The target is a DUF7684 domain-containing protein from Rubinisphaera, possibly just one domain of it.

Target sequence: MRRISNATDFELWLSQLDSPFKFSSPFSGHEFTVMIVAADANISHIDRNSLSKELVRQGCRYAVCTGYDCSKWDDSIDIAFLETDPEFSPRDERLVMTTWHENESLNDVALFFRNNTSFDSFRAQHFLALVLGGDETMCNAVHSALRSSFR

Starting minibinder: DEEEIIYRLLVFKIERLIEAIFSQYGPGPEKEIDRILELVERLGIEELEEFVEFLADKLFELSKEKERER

Modelled complex:
Amino acid sequence: MRRISNATDFELWLSQLDSPFKFSSPFSGHEFTVMIVAADANISHIDRNSLSKELVRQGCRYAVCTGYDCSKWDDSIDIAFLETDPEFSPRDERLVMTTWHENESLNDVALFFRNNTSFDSFRAQHFLALVLGGDETMCNAVHSALRSSFR
Amino acid sequence: DEEEIIYRLLVFKIERLIEAIFSQYGPGPEKEIDRILELVERLGIEELEEFVEFLADKLFELSKEKERER
């Protein structure tokens, strides 16, 4: 996991993870926005659900999902948030937004991630891109899209 | 039960997508949101799934329009 921006008004980090995912937020307890690039077609629902719970627990407020099964990542993160309340109705103070993006270029998804992930109770300042599985080529493509969108 | 969980997930997604659209591209008053949510209460699972997909597509389209204006 490495920081790829040193701007004064935001942080941008990039990491690649393989199953089983061991996630630790780089933001020292600050809330954050995540872009999930699912580059492995064979991620189990168990590993997806486990990472989704950790993302929510560690302060994710907006997840932008793309790649393999991206709508299932969107569902899993929503369920992880809803499950933080035993009545399946958490208060809005820690609301988690999610979107999924099929058949869109990495550049378009990265631009959405940069510019469209703030809302009433959350201002996006801490940005994390997670490449799940994949190879060096995929990581480089994601990095290039992020450099373009976070100029 | 499982059907109830799916129903509540879909309603949650709709509420959230409407909020995102209004906060970033919204034209107006909160009573339009309330009217939409009243209509949502009448929908079955299949209709809710279609509406979720419609709202998600709309949010992305609006974001692309906003980027072209910059």

All structures and outcomes here come from computational prediction, and none was measured in an experiment.

The first step made the binder substitutions R16→M and F60→L. R16, on helix 1, had formed a salt bridge with target D78, hydrogen-bonded to T98 and the V96 backbone, and lain against L95 and M97. F60, on helix 3, had touched target H101, E104 and F112. The pair was computed to be favorable and became the baseline. M16 rested on target L95 and L60 on F112. Flexible or compact nonpolar side chains may suit these hydrophobic spots, though neither substitution was tested alone.

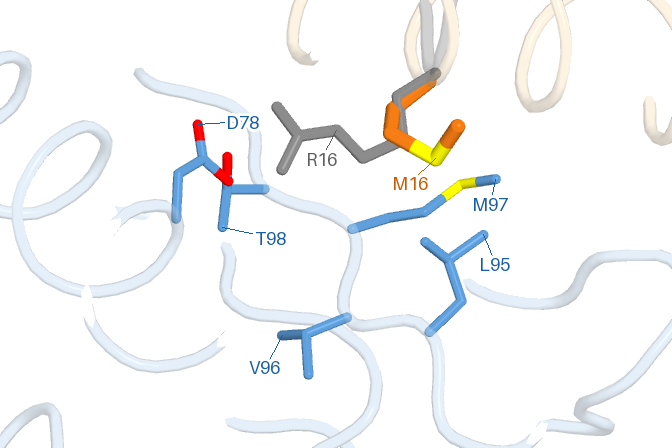
R16→M is shown near target D78, L95, M97 and T98, with the old side chain gray, the new one orange and target residues blue. Dashes in these pictures mark polar contacts in a single prediction; some don't hold up in repeat predictions, and the text doesn't count them.

Next came R8→Q and K13→F on helix 1. R8 had lain against target F88 and hydrogen-bonded to S89 and the backbone of E87 and F88, while K13 had formed salt bridges with target D74, D75 and D78. The result was a large predicted loss, and the baseline stayed. The variant could not be placed reliably on the target, plausibly because it gave up both a loop anchor and a positive charge facing acidic residues.

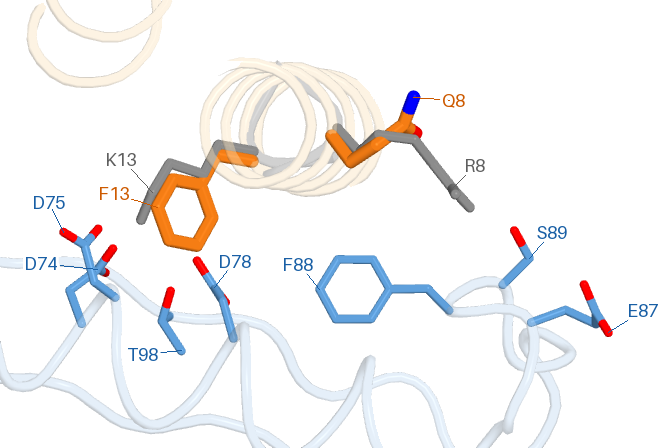
R8→Q and K13→F are overlaid on the earlier pose, near target D74, D75, D78 and E87 to S89.

E53→Q and L60→Q altered helix 3, where E53 had grazed target W100 and L60 had rested on F112. This step was computed to be unfavorable and was dropped. Q53 remained marginal, while Q60 left target F112 to hydrogen-bond with E104, and binder E67 stopped packing against target N115. An exposed hydrogen bond may have been poor compensation for the nonpolar contact.

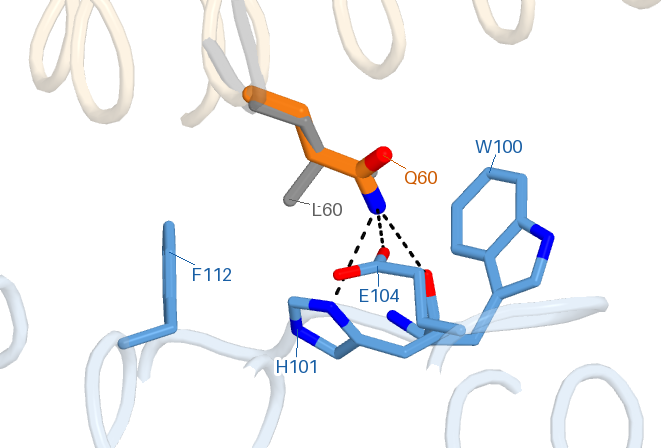
L60→Q is shown with target H101, E104 and F112.

The following step paired F12→Y with K64→L. Binder F12 had nestled among target D78, F81, L82 and L95, and K64 had formed a salt bridge with target E104. A predicted loss left the baseline in place. Y12 kept those neighbors and added a hydrogen bond to the target's V96 backbone, but L64 found no lasting partner, and binder L60 moved from target F112 to E104. The cost could lie in the missing salt bridge or in burying a hydroxyl.

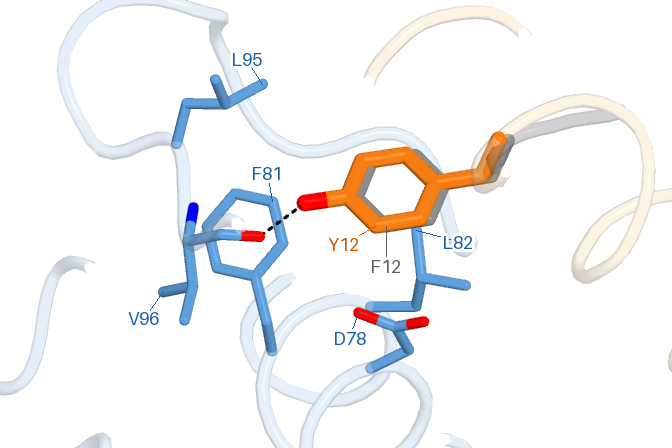
F12→Y is shown among target D78, F81, L82, L95 and V96.

E53→K and A56→N both concerned target W100, which E53 had only brushed and A56 had packed against. They brought a predicted gain and were carried into the baseline. K53 now lay against the tryptophan, and N56 both touched it and hydrogen-bonded to its backbone. Binder K13 also settled against target D75. Lysine's long chain can cover an aromatic ring, and a short amide can satisfy an exposed strand backbone, so either may have helped.

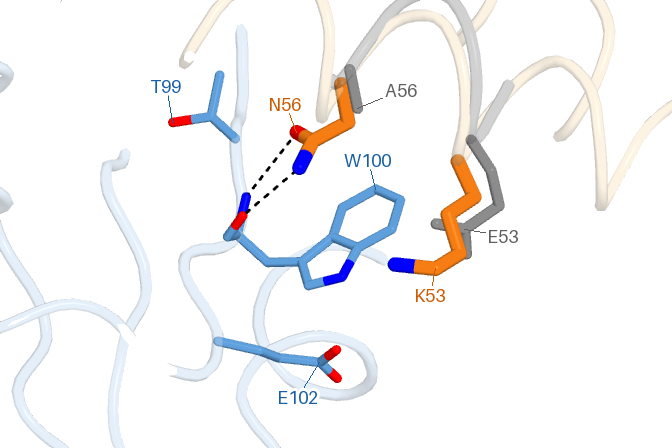
A56→N and E53→K are shown beside target T99, W100 and E102.

Q24→L and L60→K followed. Binder Q24 had touched target N116 and hydrogen-bonded to the backbone of N116 and S118, while L60 now sat against target H101 and F112. The pair was computed to be about neutral and was not kept. L24 retained only the packing, and binder Y25 lost its hydrogen bond to target N116. K60 left target F112 but gained a salt bridge with E104 and a hydrogen bond to the W100 backbone, perhaps offsetting those losses.

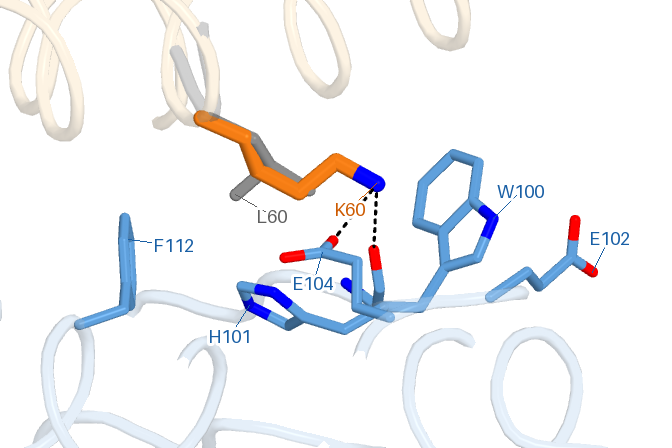
L60→K is shown with target W100, H101, E104 and F112.

L60→K was then combined with E32→L. L60 had contacted target H101 and F112, whereas E32, on helix 2, had no consistent partner. This combination was computed to be strongly unfavorable and was discarded. The binder shifted, with L32 against target W100, K60 out of contact, and binder I5 and R8 losing contacts at target F88. Since K60 had been tolerated before, the new hydrophobic residue on helix 2 may have encouraged a poorer pose.

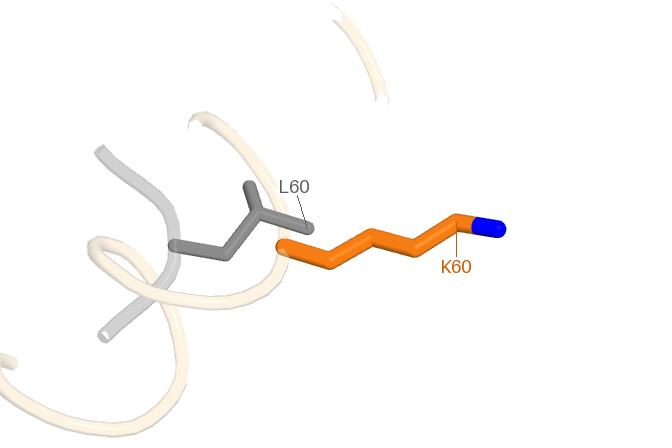
L60→K is shown with the old binder overlaid on the new pose and no target residue near enough to draw.

Another step made F12→I and K66→N. Binder F12 had filled the site lined by target D78, F81, L82 and L95, while K66 had made no persistent contact. The predicted loss was large, so the baseline held. I12 only just reached target L82, N66 remained unengaged, and binder Q24 and Y25 lost hydrogen bonds to target S118 and N116. Short, branched isoleucine probably could not fill the space the ring had occupied.

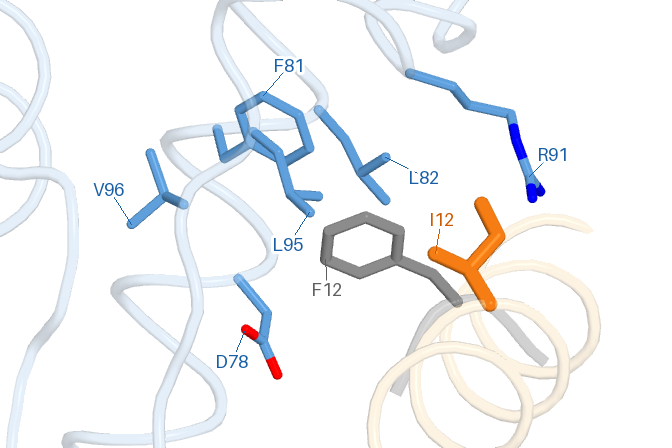
F12→I is shown with target D78, F81, L82 and L95.

R8→F and E67→V changed opposite ends of the binder. R8 had gripped the target's E87 to S89 loop, and E67 had touched target L111 and N115, hydrogen-bonding to the latter. Computed to be strongly unfavorable, the pair was set aside. F8 still lay on target F88, and V67 merely skimmed N115 and N116. Neither side chain can hydrogen-bond, which suggests that packing on F88 could not make up for the missing polar links.

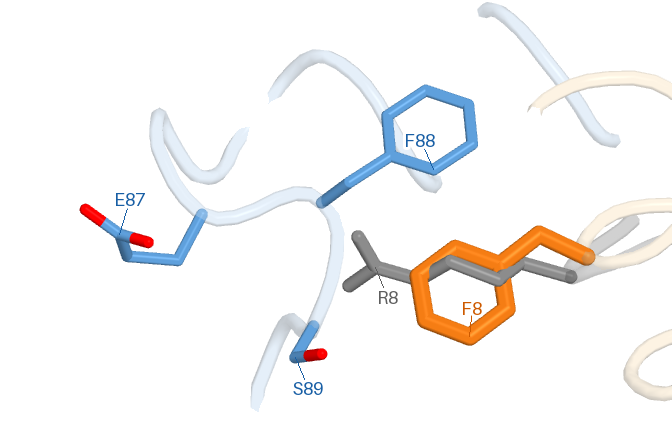
R8→F is shown beside target E87, F88 and S89.

On helix 1, L9→Y was tried with E19→D. L9 had lain against target D75, D78 and I79, and E19 had touched target M97 near the like-charged D120. There was essentially no predicted change, and the baseline remained. Y9 added hydrogen bonds to target D75 and D78 and reached L82, while D19 lost contact. Binder K13 exchanged its salt bridge with target D75 for hydrogen bonds to T98, so the rearrangements may have cancelled out.

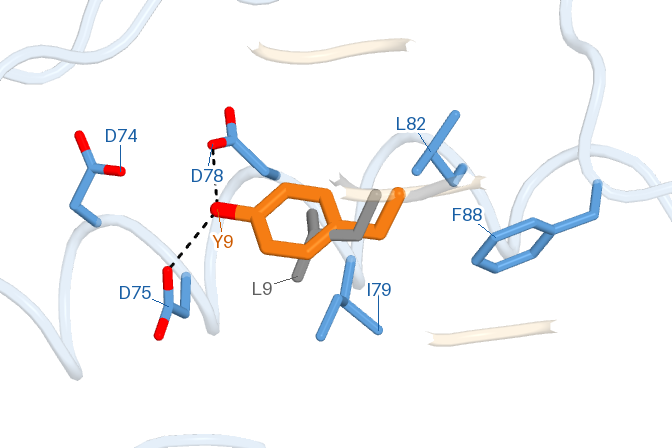
L9→Y is shown with target D75, D78, I79 and L82.

K13→R and E19→R put arginines where binder K13 had bridged target D74, D75 and D78 and where E19 had sat by target M97 and D120. The outcome was a predicted loss, and neither was retained. R13 paired with target D74 and D78 but not D75, R19 found no stable partner, and binder F12 lost target L95. Arginine's broader tip may fit the acidic cluster less well despite carrying the same charge as lysine.

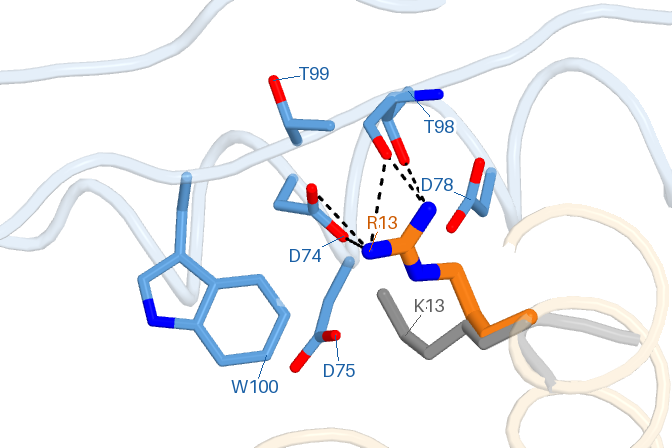
K13→R is shown with target D74, D75, D78 and T98.

F12→Y was next paired with M16→E. Binder F12 had occupied its site by target F81 and L82, and M16 had covered target L95 and M97. This was computed to be unfavorable, leaving the baseline unchanged. Y12 again bonded to the target's V96 backbone. E16 hydrogen-bonded to target T98 but left L95 and brought a negative charge close to D78. Repulsion is a likely contributor, though tyrosine, present in both this and an earlier predicted loss, may share the blame.

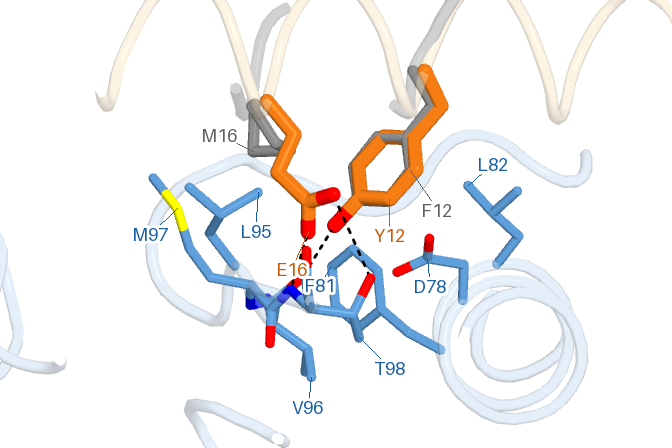
F12→Y and M16→E are shown with target D78, F81, L82 and L95 to T98.

N56→W and L60→W enlarged neighboring side chains on helix 3. N56 had packed and hydrogen-bonded at target W100, and L60 had met target H101 and F112. A large predicted loss ruled out carrying them forward. W56 kept the backbone hydrogen bond and reached target H101, while W60 spread to E104 and D108. However, binder K53 lost target W100 and binder K64 lost its salt bridge with target E104, suggesting that the bulky rings crowded out useful neighbors.

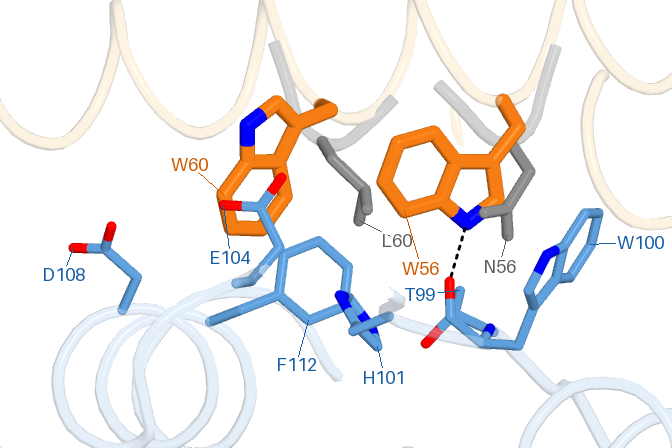
L60→W and N56→W are shown with target W100, H101, E104, D108 and F112.

E19→K and E67→L removed the binder glutamates that had lain by target M97 and D120 and by target L111 and N115, respectively. The computed effect was roughly neutral, and the baseline stood. K19 grazed target D92 and M97, and L67 kept packing on N115. Binder K64 gained a salt bridge with target D108, while binder Q24 and Y25 each lost a hydrogen bond. Neither glutamate seemed essential, which made R8→F the likelier culprit in the step containing E67→V.

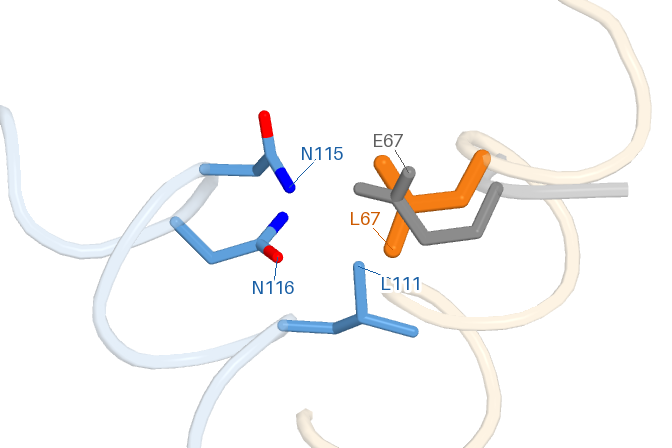
E67→L is shown with target L111, N115 and N116.

L59→I and K64→F came next, replacing a leucine that had rested on target F112 and a lysine paired with target E104. They were computed to be highly unfavorable and were abandoned. Neither new residue held a contact. The pose shifted, bringing binder helix 2 toward target W100 and E102 and breaking binder R8's hydrogen bonds to the target loop. Losing both holds on helix 3 may have let the binder slip.

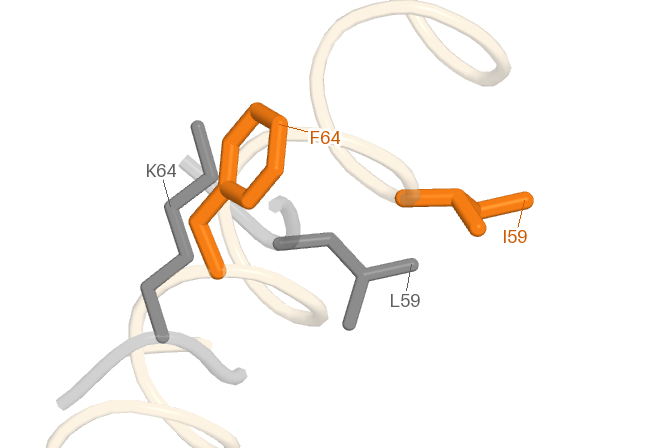
L59→I and K64→F are shown with the old binder overlaid on the new pose and no target residue near enough to draw.

V52→F and K66→Y added aromatic rings to helix 3, where V52 had touched target W100 and K66 had been unengaged. The prediction was a large loss, and the baseline was kept. F52 reached target M97, T99 and W100, and Y66 stayed out of contact, but the binder moved and its R8 lost the loop hydrogen bonds. The larger ring at 52 may have wedged the partners out of register.

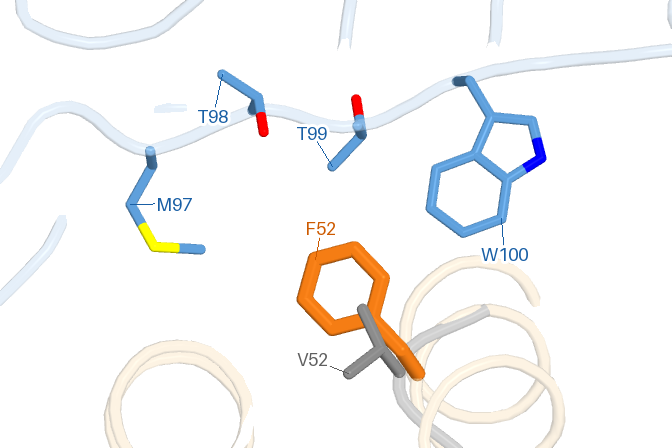
V52→F is shown with the old binder overlaid on the new pose, near target M97 to W100.

The best design overall carried R16→M, E53→K, A56→N and F60→L, a large predicted gain over the start, with a confidently modelled interface.

Final minibinder: DEEEIIYRLLVFKIEMLIEAIFSQYGPGPEKEIDRILELVERLGIEELEEFVKFLNDKLLELSKEKERER

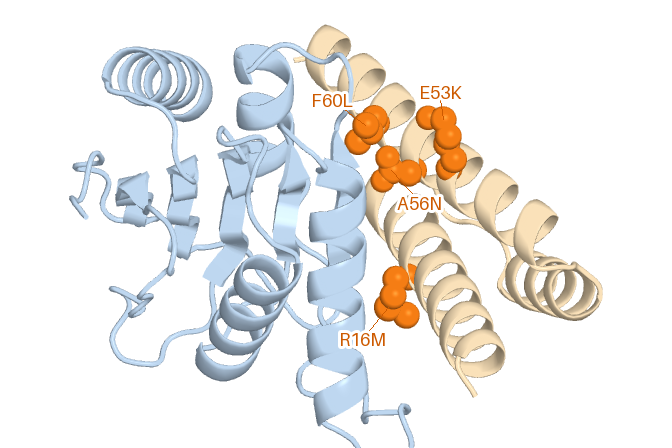
The final complex is shown with the target pale blue, the binder pale orange and the side chains that differ from the start as orange spheres.

Because substitutions came in pairs, the preferences at single positions are inferences. On binder helix 1, the predictions favor arginine at 8 to hydrogen-bond with the target's E87 to S89 loop, phenylalanine at 12 against F81, L82 and L95, lysine at 13 facing D74, D75 and D78, and methionine at 16 over L95 and M97. On helix 3, they favor small valine at 52, lysine at 53 and asparagine at 56 around target W100, leucines at 59 and 60 on F112, and lysine at 64 beside E104. Binder positions 9, 19, 24 and 67 appear more tolerant.

The predictions disfavor shrinking binder F12 or giving it a hydroxyl, placing an acid near target D78, crowding helix 3 with large rings, and adding a hydrophobic residue at binder position 32. Extra contacts brought no predicted benefit when they came at the expense of the existing anchors.